Designing a small binder for an NAD-dependent epimerase/dehydratase

The target is an NAD-dependent epimerase/dehydratase from Halobacillus yeomjeoni, or possibly one domain of it.

Target sequence: MLVTVKPCFHWIGYHICSALLQEGVHVVGIDRMENCLSDELYMYIGRNSNFQHFYHIEDKENHIHHNDGEKTVKYDGKNLIIETDQGGWRESIDLPRLYGEWMDIPQTEVETEREFQQWIQHSEAVYIGDFLKSFIPYLLERGNNRDFSFAPVFDNEKEEKNIHATWKNIHFSKPMD

Starting binder sequence: MDERLLHFLRRNFNLDEEEQQRALEFVKSGDEEEFIELALANAPGMFVDRDDVAFIYDFWYERINQ

In silico complex, binder last:
Amino acid sequence: MLVTVKPCFHWIGYHICSALLQEGVHVVGIDRMENCLSDELYMYIGRNSNFQHFYHIEDKENHIHHNDGEKTVKYDGKNLIIETDQGGWRESIDLPRLYGEWMDIPQTEVETEREFQQWIQHSEAVYIGDFLKSFIPYLLERGNNRDFSFAPVFDNEKEEKNIHATWKNIHFSKPMD
Amino acid sequence: MDERLLHFLRRNFNLDEEEQQRALEFVKSGDEEEFIELALANAPGMFVDRDDVAFIYDFWYERINQ
């Protein structure tokens, strides 16, 4: 199975690519690579034998013809859009507020892990890894005759670990100069 | 593009400013072996072998010299 992800080096796209690769899926990533974050993220997955990067979608289309069952996932800044190469069907998935590694620090007032936790609680943000546990199986299932549903399972200890790991990652990765 | 490579070097290797500039010049001049030797000598645990550093060199060489 082949899944195309655009943009693949936005933090949400990157997490989608990483989760797909962990499932043994062949991934084509589309990204213009116009910032320092893209340089860093390319280092983590660019050598994976199941991953291929193109700067522009037309470069992929010039190299690869669409096959039955091929899916494209696009992040448009708000939603995930699933497209198949058959029949022109499209599906838009409304995203909850998400947090996870490589995200931008949400507000300038968030300067500590405690303030980050408060932001998560106030905004009702969901760890992207938990969201993807529902989304990836939905994306990969053939014959999508069901609506996408996401019901987070709350685990305080796991949530504290996710918050800590995320904060450590984004605080260390302060905006590029 | 030079500044992006310098930023990358500061984040991923234990290089002082002079070593960062030398690494940049090795990429610009196509001195792959000199880059690899300098980077391996100063790599944290993330970049642990020559093939990893060669991949880094190839990635940046193409982007700086195009």
């Amino acid at each position: 199975m082949l899944v195309t992800v655009k943009p693949c080096f936005h933090w949400i796209g990157y997490h989608i690519c990483s989760a797909l690769l962990q499932e043994g899926v062949h991934v084509v990533g589309i990204d213009r690579m116009e910032n320092c974050l893209s340089d860093e993220l390319y280092m983590y997955i660019g050598r994976n034998s199941n991953f291929q990067h193109f700067y522009h979608i037309e470069d992929k289309e010039n190299h690869i013809h669409h096959n039955d069952g091929e899916k494209t996932v696009k992040y448009d800044g708000k939603n995930l859009i699933i497209e198949t190469d058959q029949g022109g069907w499209r599906e838009s998935i409304d995203l909850p507020r998400l947090y996870g590694e490589w995200m931008d620090i949400p507000q300038t007032e968030v300067e500590t892990e405690r303030e980050f936790q408060q932001w998560i609680q106030h905004s009702e943000a969901v760890y992207i890894g938990d969201f993807l546990k529902s989304f990836i199986p939905y994306l990969l299932e053939r014959g999508n005759n069901r609506d996408f549903s996401f019901a987070p399972v709350f685990d305080n200890e796991k949530e504290e670990k996710n918050i800590h790991a995320t904060w450590k990652n984004i605080h260390f990765s302060k905006p590029m100069d | 593009m030079d500044e992006r490579l310098l930023h990358f070097l500061r984040r991923n290797f234990n290089l002082d400013e002079e070593e960062q500039q030398r690494a940049l010049e090795f990429v610009k001049s196509g001195d792959e072996e000199e880059f690899i030797e300098l980077a391996l000598a100063n790599a944290p645990g993330m970049f642990v072998d020559r093939d990893d550093v060669a991949f880094i060199y190839d990635f940046w060489y193409e982007r700086i010299n195009q």

All structures and binding effects described here are computed rather than measured.

The first trial is M46A. As far as binding the target goes, this substitution is predicted to be highly beneficial. Met46, in a binder loop, rests against the target's Tyr44, whereas the alanine that replaces it makes no lasting contact. Losing a contact does not explain a gain, though a long side chain may be awkward to fit at this spot. The M46A variant becomes the parent sequence, on which further substitutions are made.

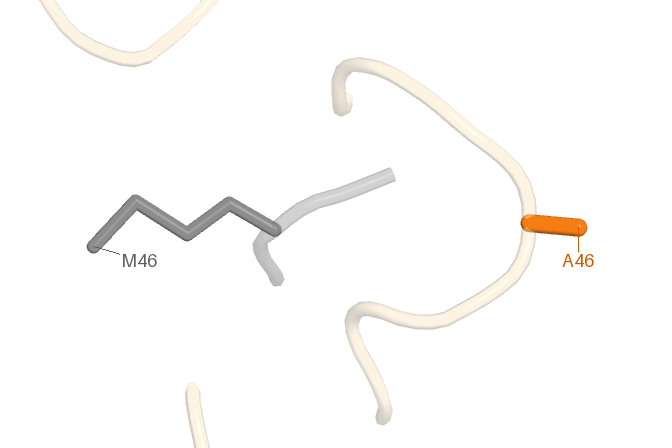
M46A with the old binder laid onto the new pose, the old side chain gray and the new one orange; target residues are blue in close-ups, but none is near enough to appear here. Throughout, dashed lines are the polar contacts of just the one model drawn; a bond that most other predictions lack is treated as absent in the text.

Next comes R11K/P44I. What this pair does, basically, is sharply reduce predicted binding. In the parent sequence, Arg11 in the first helix forms a salt bridge with the target's Glu40, while the loop residue Pro44 has no regular partner on the target. The variant cannot be placed reliably, so its contacts are unknown. Lysine keeps the positive charge, while replacing proline may loosen the loop, but the two effects cannot be separated here. The pair is dropped.

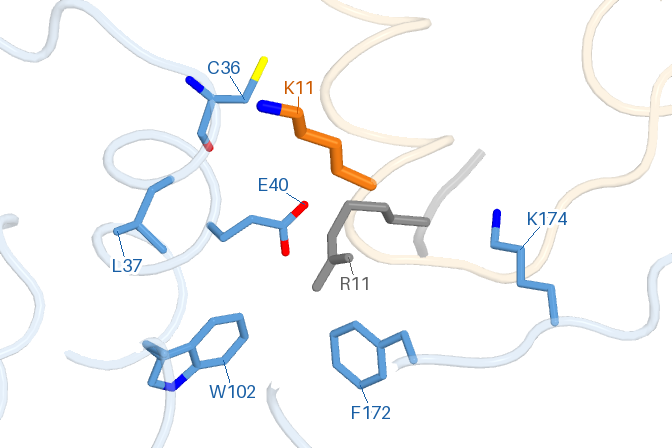
R11K, with the variant laid onto the earlier pose, near target residues including Glu40, Trp102 and Phe172.

With L9K/F13W, predicted affinity for the target is greatly reduced. Neither the binder's Leu9, in the first helix, nor its Phe13, in the following loop, has a stable target contact, and the variant's binding position is uncertain. These hydrophobic residues may support the binder's own fold, which a new charge or a larger ring could disturb. The parent sequence stays.

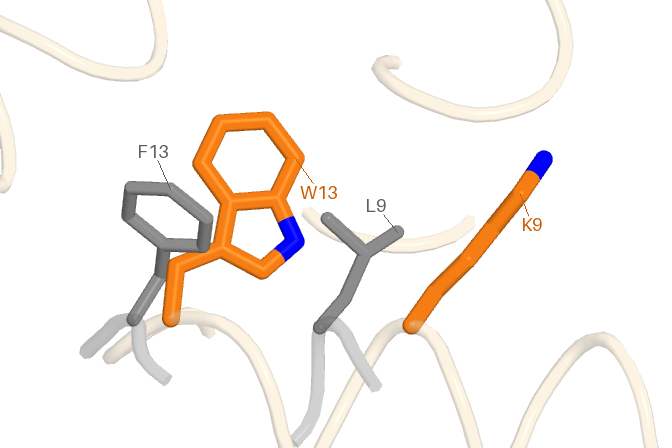
L9K/F13W, with the variant laid onto the earlier pose and no target residue close enough to draw.

In the R10W/I56M variant, modelled recognition of the target is far poorer than in the parent sequence. Trp10, in the binder's first helix, reaches the target's Lys174, where arginine had no lasting contact. Met56, in the fourth helix, lies against the target's Met43, which isoleucine only grazed. Meanwhile, the binder's Phe8 loses its contact with the target's Glu40. The new contacts may come at the expense of the existing fit, and neither substitution is kept.

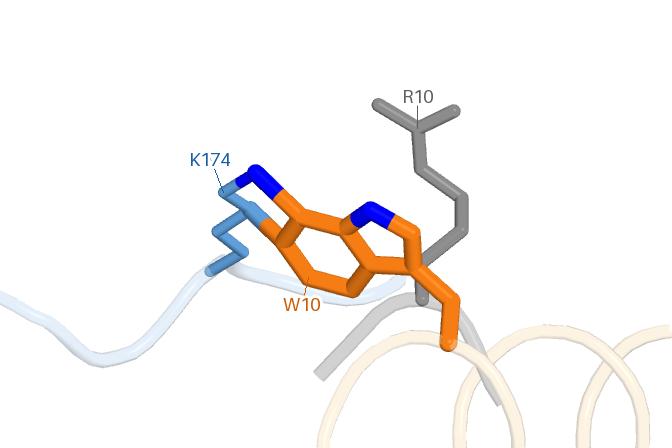
R10W beside the target's Lys174.

Introducing L9F/R63Q into the binder lowers its predicted affinity by a wide margin. Arg63, in the fourth helix, forms a salt bridge with the target's Asp39, which neutral glutamine cannot reproduce. The binder's Leu9 has no regular target contact, so phenylalanine there might act through the fold. Either could contribute, and no dependable bound arrangement emerges to settle the matter. Both are discarded.

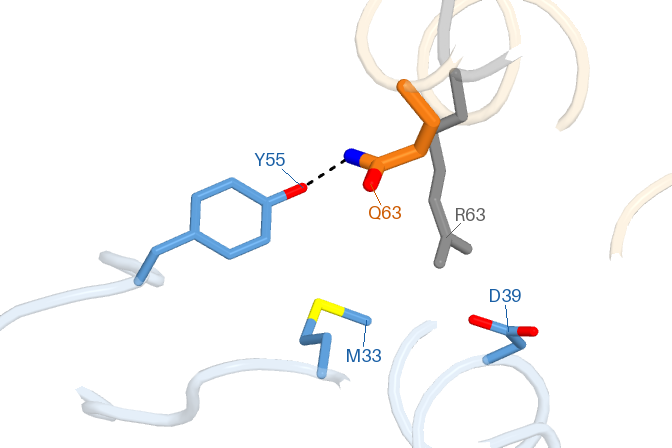
R63Q with the target's Met33, Asp39 and Tyr55.

The next trial is R11K/W60Y, which is predicted to be beneficial as far as binding goes. Trp60, in the binder's fourth helix, simply leans on the target's Asp39. Tyr60 keeps that contact, adds a hydrogen bond to Asp39 and also touches the target's Met43. Tyrosine plausibly suits a spot where an acid lies beside a hydrophobic side chain, since it offers both a hydroxyl and a ring. The binder's Lys11 preserves the salt bridge to the target's Glu40 and nestles against both Glu40 and Ser173.

Elsewhere, the binder's Arg4, Ala46 and Phe47 gain contacts with the target's Cys36, Tyr44 and Met43, respectively, while its Phe8 loses touch with the target's Asp39. Neither substitution can take sole credit, and both enter the parent sequence.

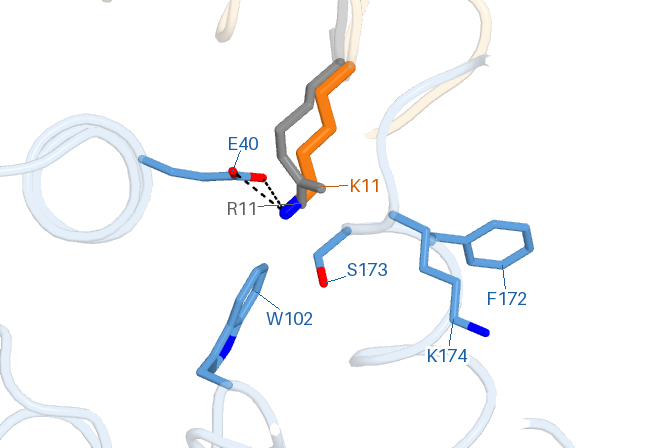
R11K with the target's Glu40, Trp102, Phe172, Ser173 and Lys174.

What D2E does, basically, is leave predicted binding about as it was. Position 2, in the binder's first helix, makes no sustained target contact as either aspartate or glutamate, and the charge is the same. The parent sequence keeps Asp2.

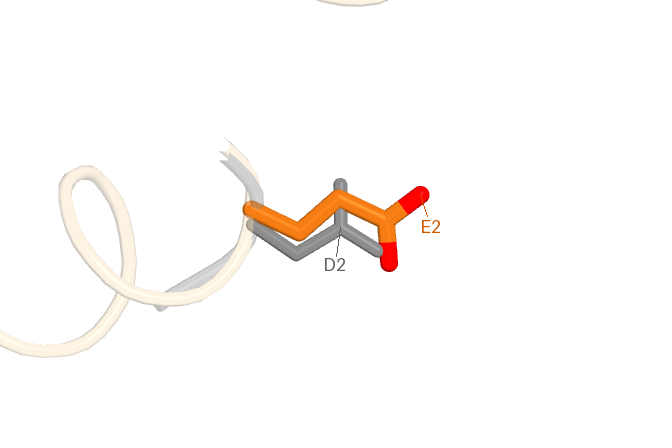
D2E, with no target residue close enough to draw.

After P44I/D52S, computed affinity for the target is much reduced. Serine removes the charge that lets Asp52, in the binder's fourth helix, pair with the target's Arg47. The binder's Pro44 has no steady contact to lose, and the variant has no trustworthy placement. P44I has now appeared in two large setbacks, which casts suspicion on it without isolating it. Neither substitution is carried forward.

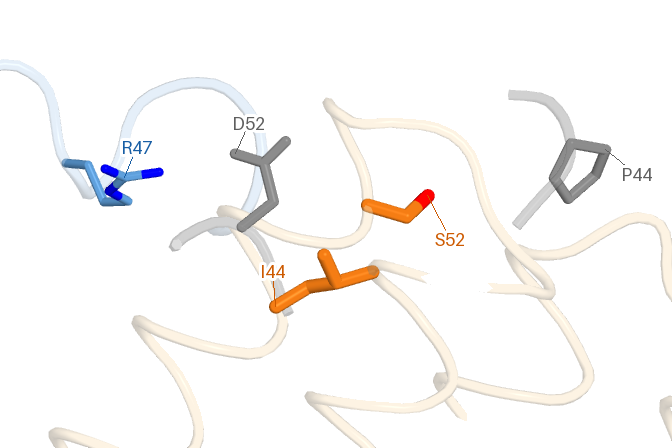
P44I/D52S, with the variant laid onto the earlier pose, and the target's Arg47.

In the Y60Q variant, recognition of the target is expected to be far poorer than in the parent sequence. The binder's Tyr60 hydrogen-bonds to the target's Asp39 and sits against both Asp39 and Met43; with glutamine, no clear binding mode emerges. Glutamine can form hydrogen bonds too, so this single substitution suggests that the ring's bulk and reach matter. Tyr60 stays.

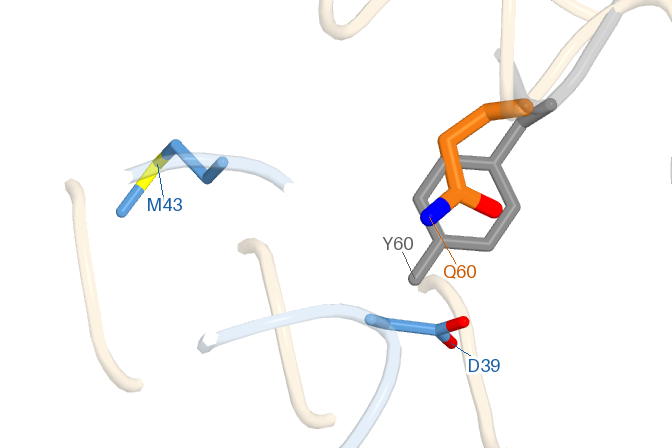
Y60Q with the target's Asp39 and Met43.

Introducing F47V/Y60D steeply lowers the binder's predicted affinity. Phe47, in a binder loop, lies against the target's Met43 and Tyr44, and valine offers less surface to cover them. Aspartate at binder position 60 removes the ring and would put a negative charge near the target's Asp39. Both explanations are inferences, because the variant's position on the target is unresolved. The parent sequence is unchanged.

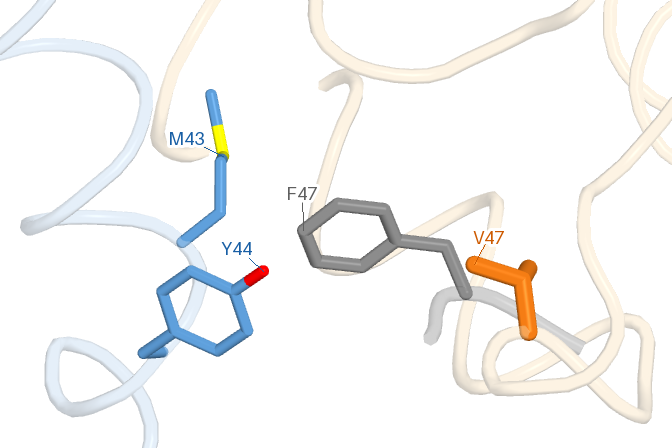
F47V, with the variant laid onto the earlier pose, beside the target's Met43 and Tyr44.

As far as binding goes, R4A/D52N is predicted to be highly detrimental. Arg4, in the binder's first helix, hydrogen-bonds to the target's backbone at Met33 and Asn35, touches Asn35 and Cys36, and forms a salt bridge with Asp39. Alanine's side chain can supply none of those polar interactions, and asparagine at binder position 52 gives up the salt bridge to the target's Arg47. The variant docks in no convincing way, and either loss may be responsible. Both are left behind.

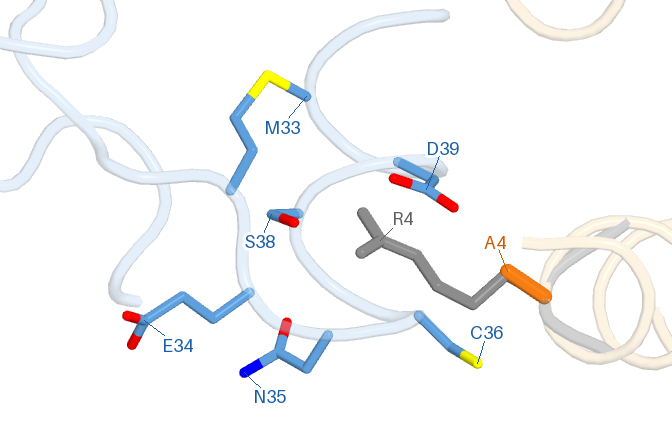
R4A, with the variant laid onto the earlier pose, near target residues including Met33, Asn35, Cys36 and Asp39.

The following trial is V48S/F59Y. What it does is boost predicted binding. Phe59, in the binder's fourth helix, sits among the target's Met33, Asp39, Tyr42 and Met43. Tyrosine retains those contacts and adds a hydrogen bond to Asp39. Binder loop position 48 has no lasting target contact before or after. The added hydroxyl is a plausible explanation, although a contribution from serine cannot be excluded. Both join the parent sequence.

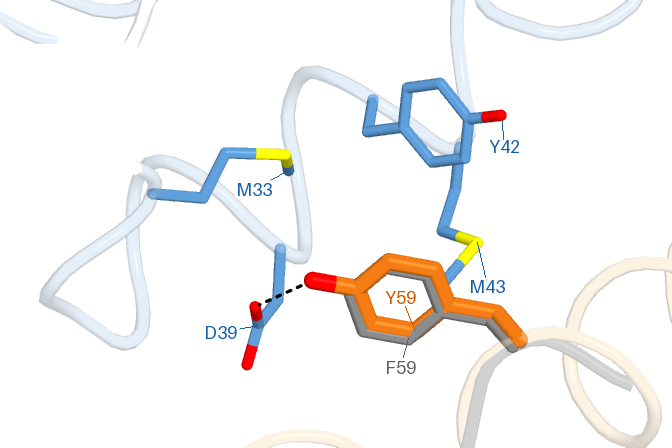
F59Y with the target's Met33, Asp39, Tyr42 and Met43.

After D16T/D49T, predicted affinity for the target is improved. Both positions lie in binder loops. With either side chain, residue 16 has no regular target contact and residue 49 only brushes the target's Arg47. The binder's Asp51 actually loses a salt bridge to Arg47, so the contacts do not explain the gain. Shedding negative charge might help near the target's acidic patch. This variant becomes the parent sequence.

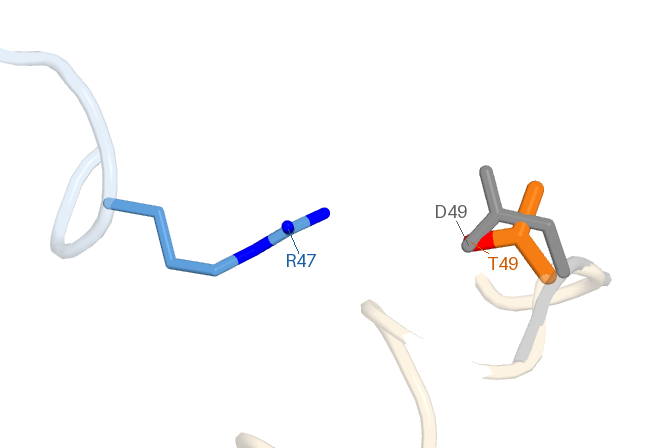
D49T beside the target's Arg47.

In the N12D/F55Y variant, modelled recognition of the target is much poorer than in the parent sequence. Phe55, in the binder's fourth helix, spans the target's Tyr42, Met43, Gly46 and Arg47, but tyrosine keeps only Tyr42 and Met43. In the first helix, Asn12 skims the target's Glu40, whereas Asp12 skims its Tyr44. The binder's Tyr60 also loses its hydrogen bond and packing with the target's Asp39. A poorly fitting hydroxyl or repulsion from Glu40 could be shifting the interface. Neither substitution is kept.

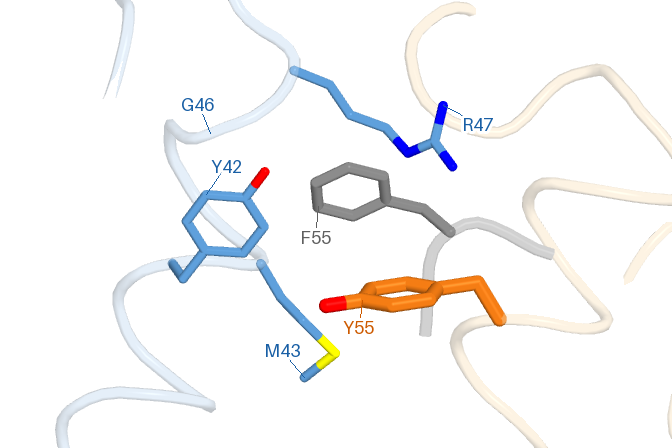
F55Y with the target's Tyr42, Met43, Gly46 and Arg47.

Introducing A46Y into the binder lowers its predicted affinity. The loop residue Ala46 already touches the target's Tyr44, and tyrosine keeps that contact while adding a hydrogen bond to its backbone. The extra bond does not translate into a gain. Since methionine also fares worse than alanine here, this position seems to prefer a small side chain, and Ala46 stays.

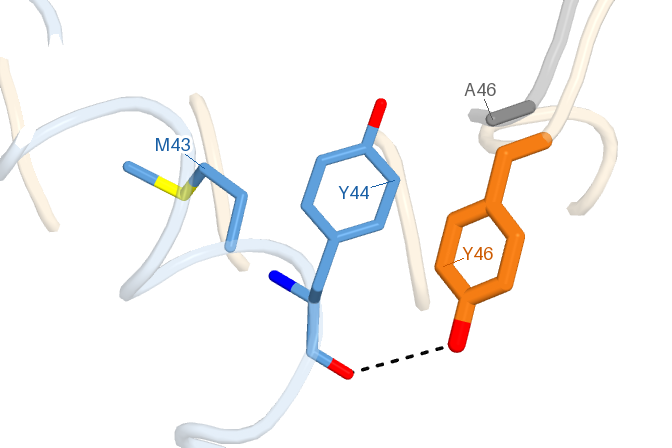
A46Y with the target's Met43 and Tyr44.

The best design overall carries R11K/D16T/M46A/V48S/D49T/F59Y/W60Y. It is predicted to bind far better than the starting binder, and its interface is modelled with confidence.

Final binder sequence: MDERLLHFLRKNFNLTEEEQQRALEFVKSGDEEEFIELALANAPGAFSTRDDVAFIYDYYYERINQ

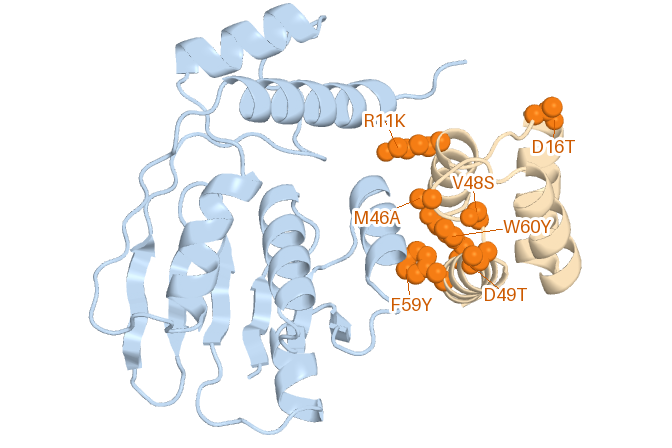
The whole final complex, with the target pale blue, the binder pale orange and the side chains that differ from the start shown as orange spheres.

The predictions favor a binder that surrounds the target's Asp39 and Glu40 with positive charges and hydrogen-bond donors. On the binder, Arg4 pairs with Asp39 and grips the nearby target backbone, Lys11 pairs with Glu40, and Tyr59 and Tyr60 each offer Asp39 a ring and a hydrogen bond. The binder's acidic Asp52 meets the target's Arg47, while its Arg63 ends up hydrogen-bonded to the target's Tyr55.

They also favor hydrophobic cover for the target's Met43 and its neighbors Tyr42 and Tyr44, supplied by the binder's Phe8, Phe47, Phe55 and Ile56 along with Tyr59 and Tyr60, with a small alanine at position 46. The clearest things to avoid in the binder are bulk at 46 and loss of the ring at 60. Paired substitutions also caution, less directly, against neutralizing Arg4, Asp52 or Arg63, shrinking Phe47, adding a hydroxyl to Phe55, or replacing Leu9, Phe13 and Pro44, which may hold the binder in shape.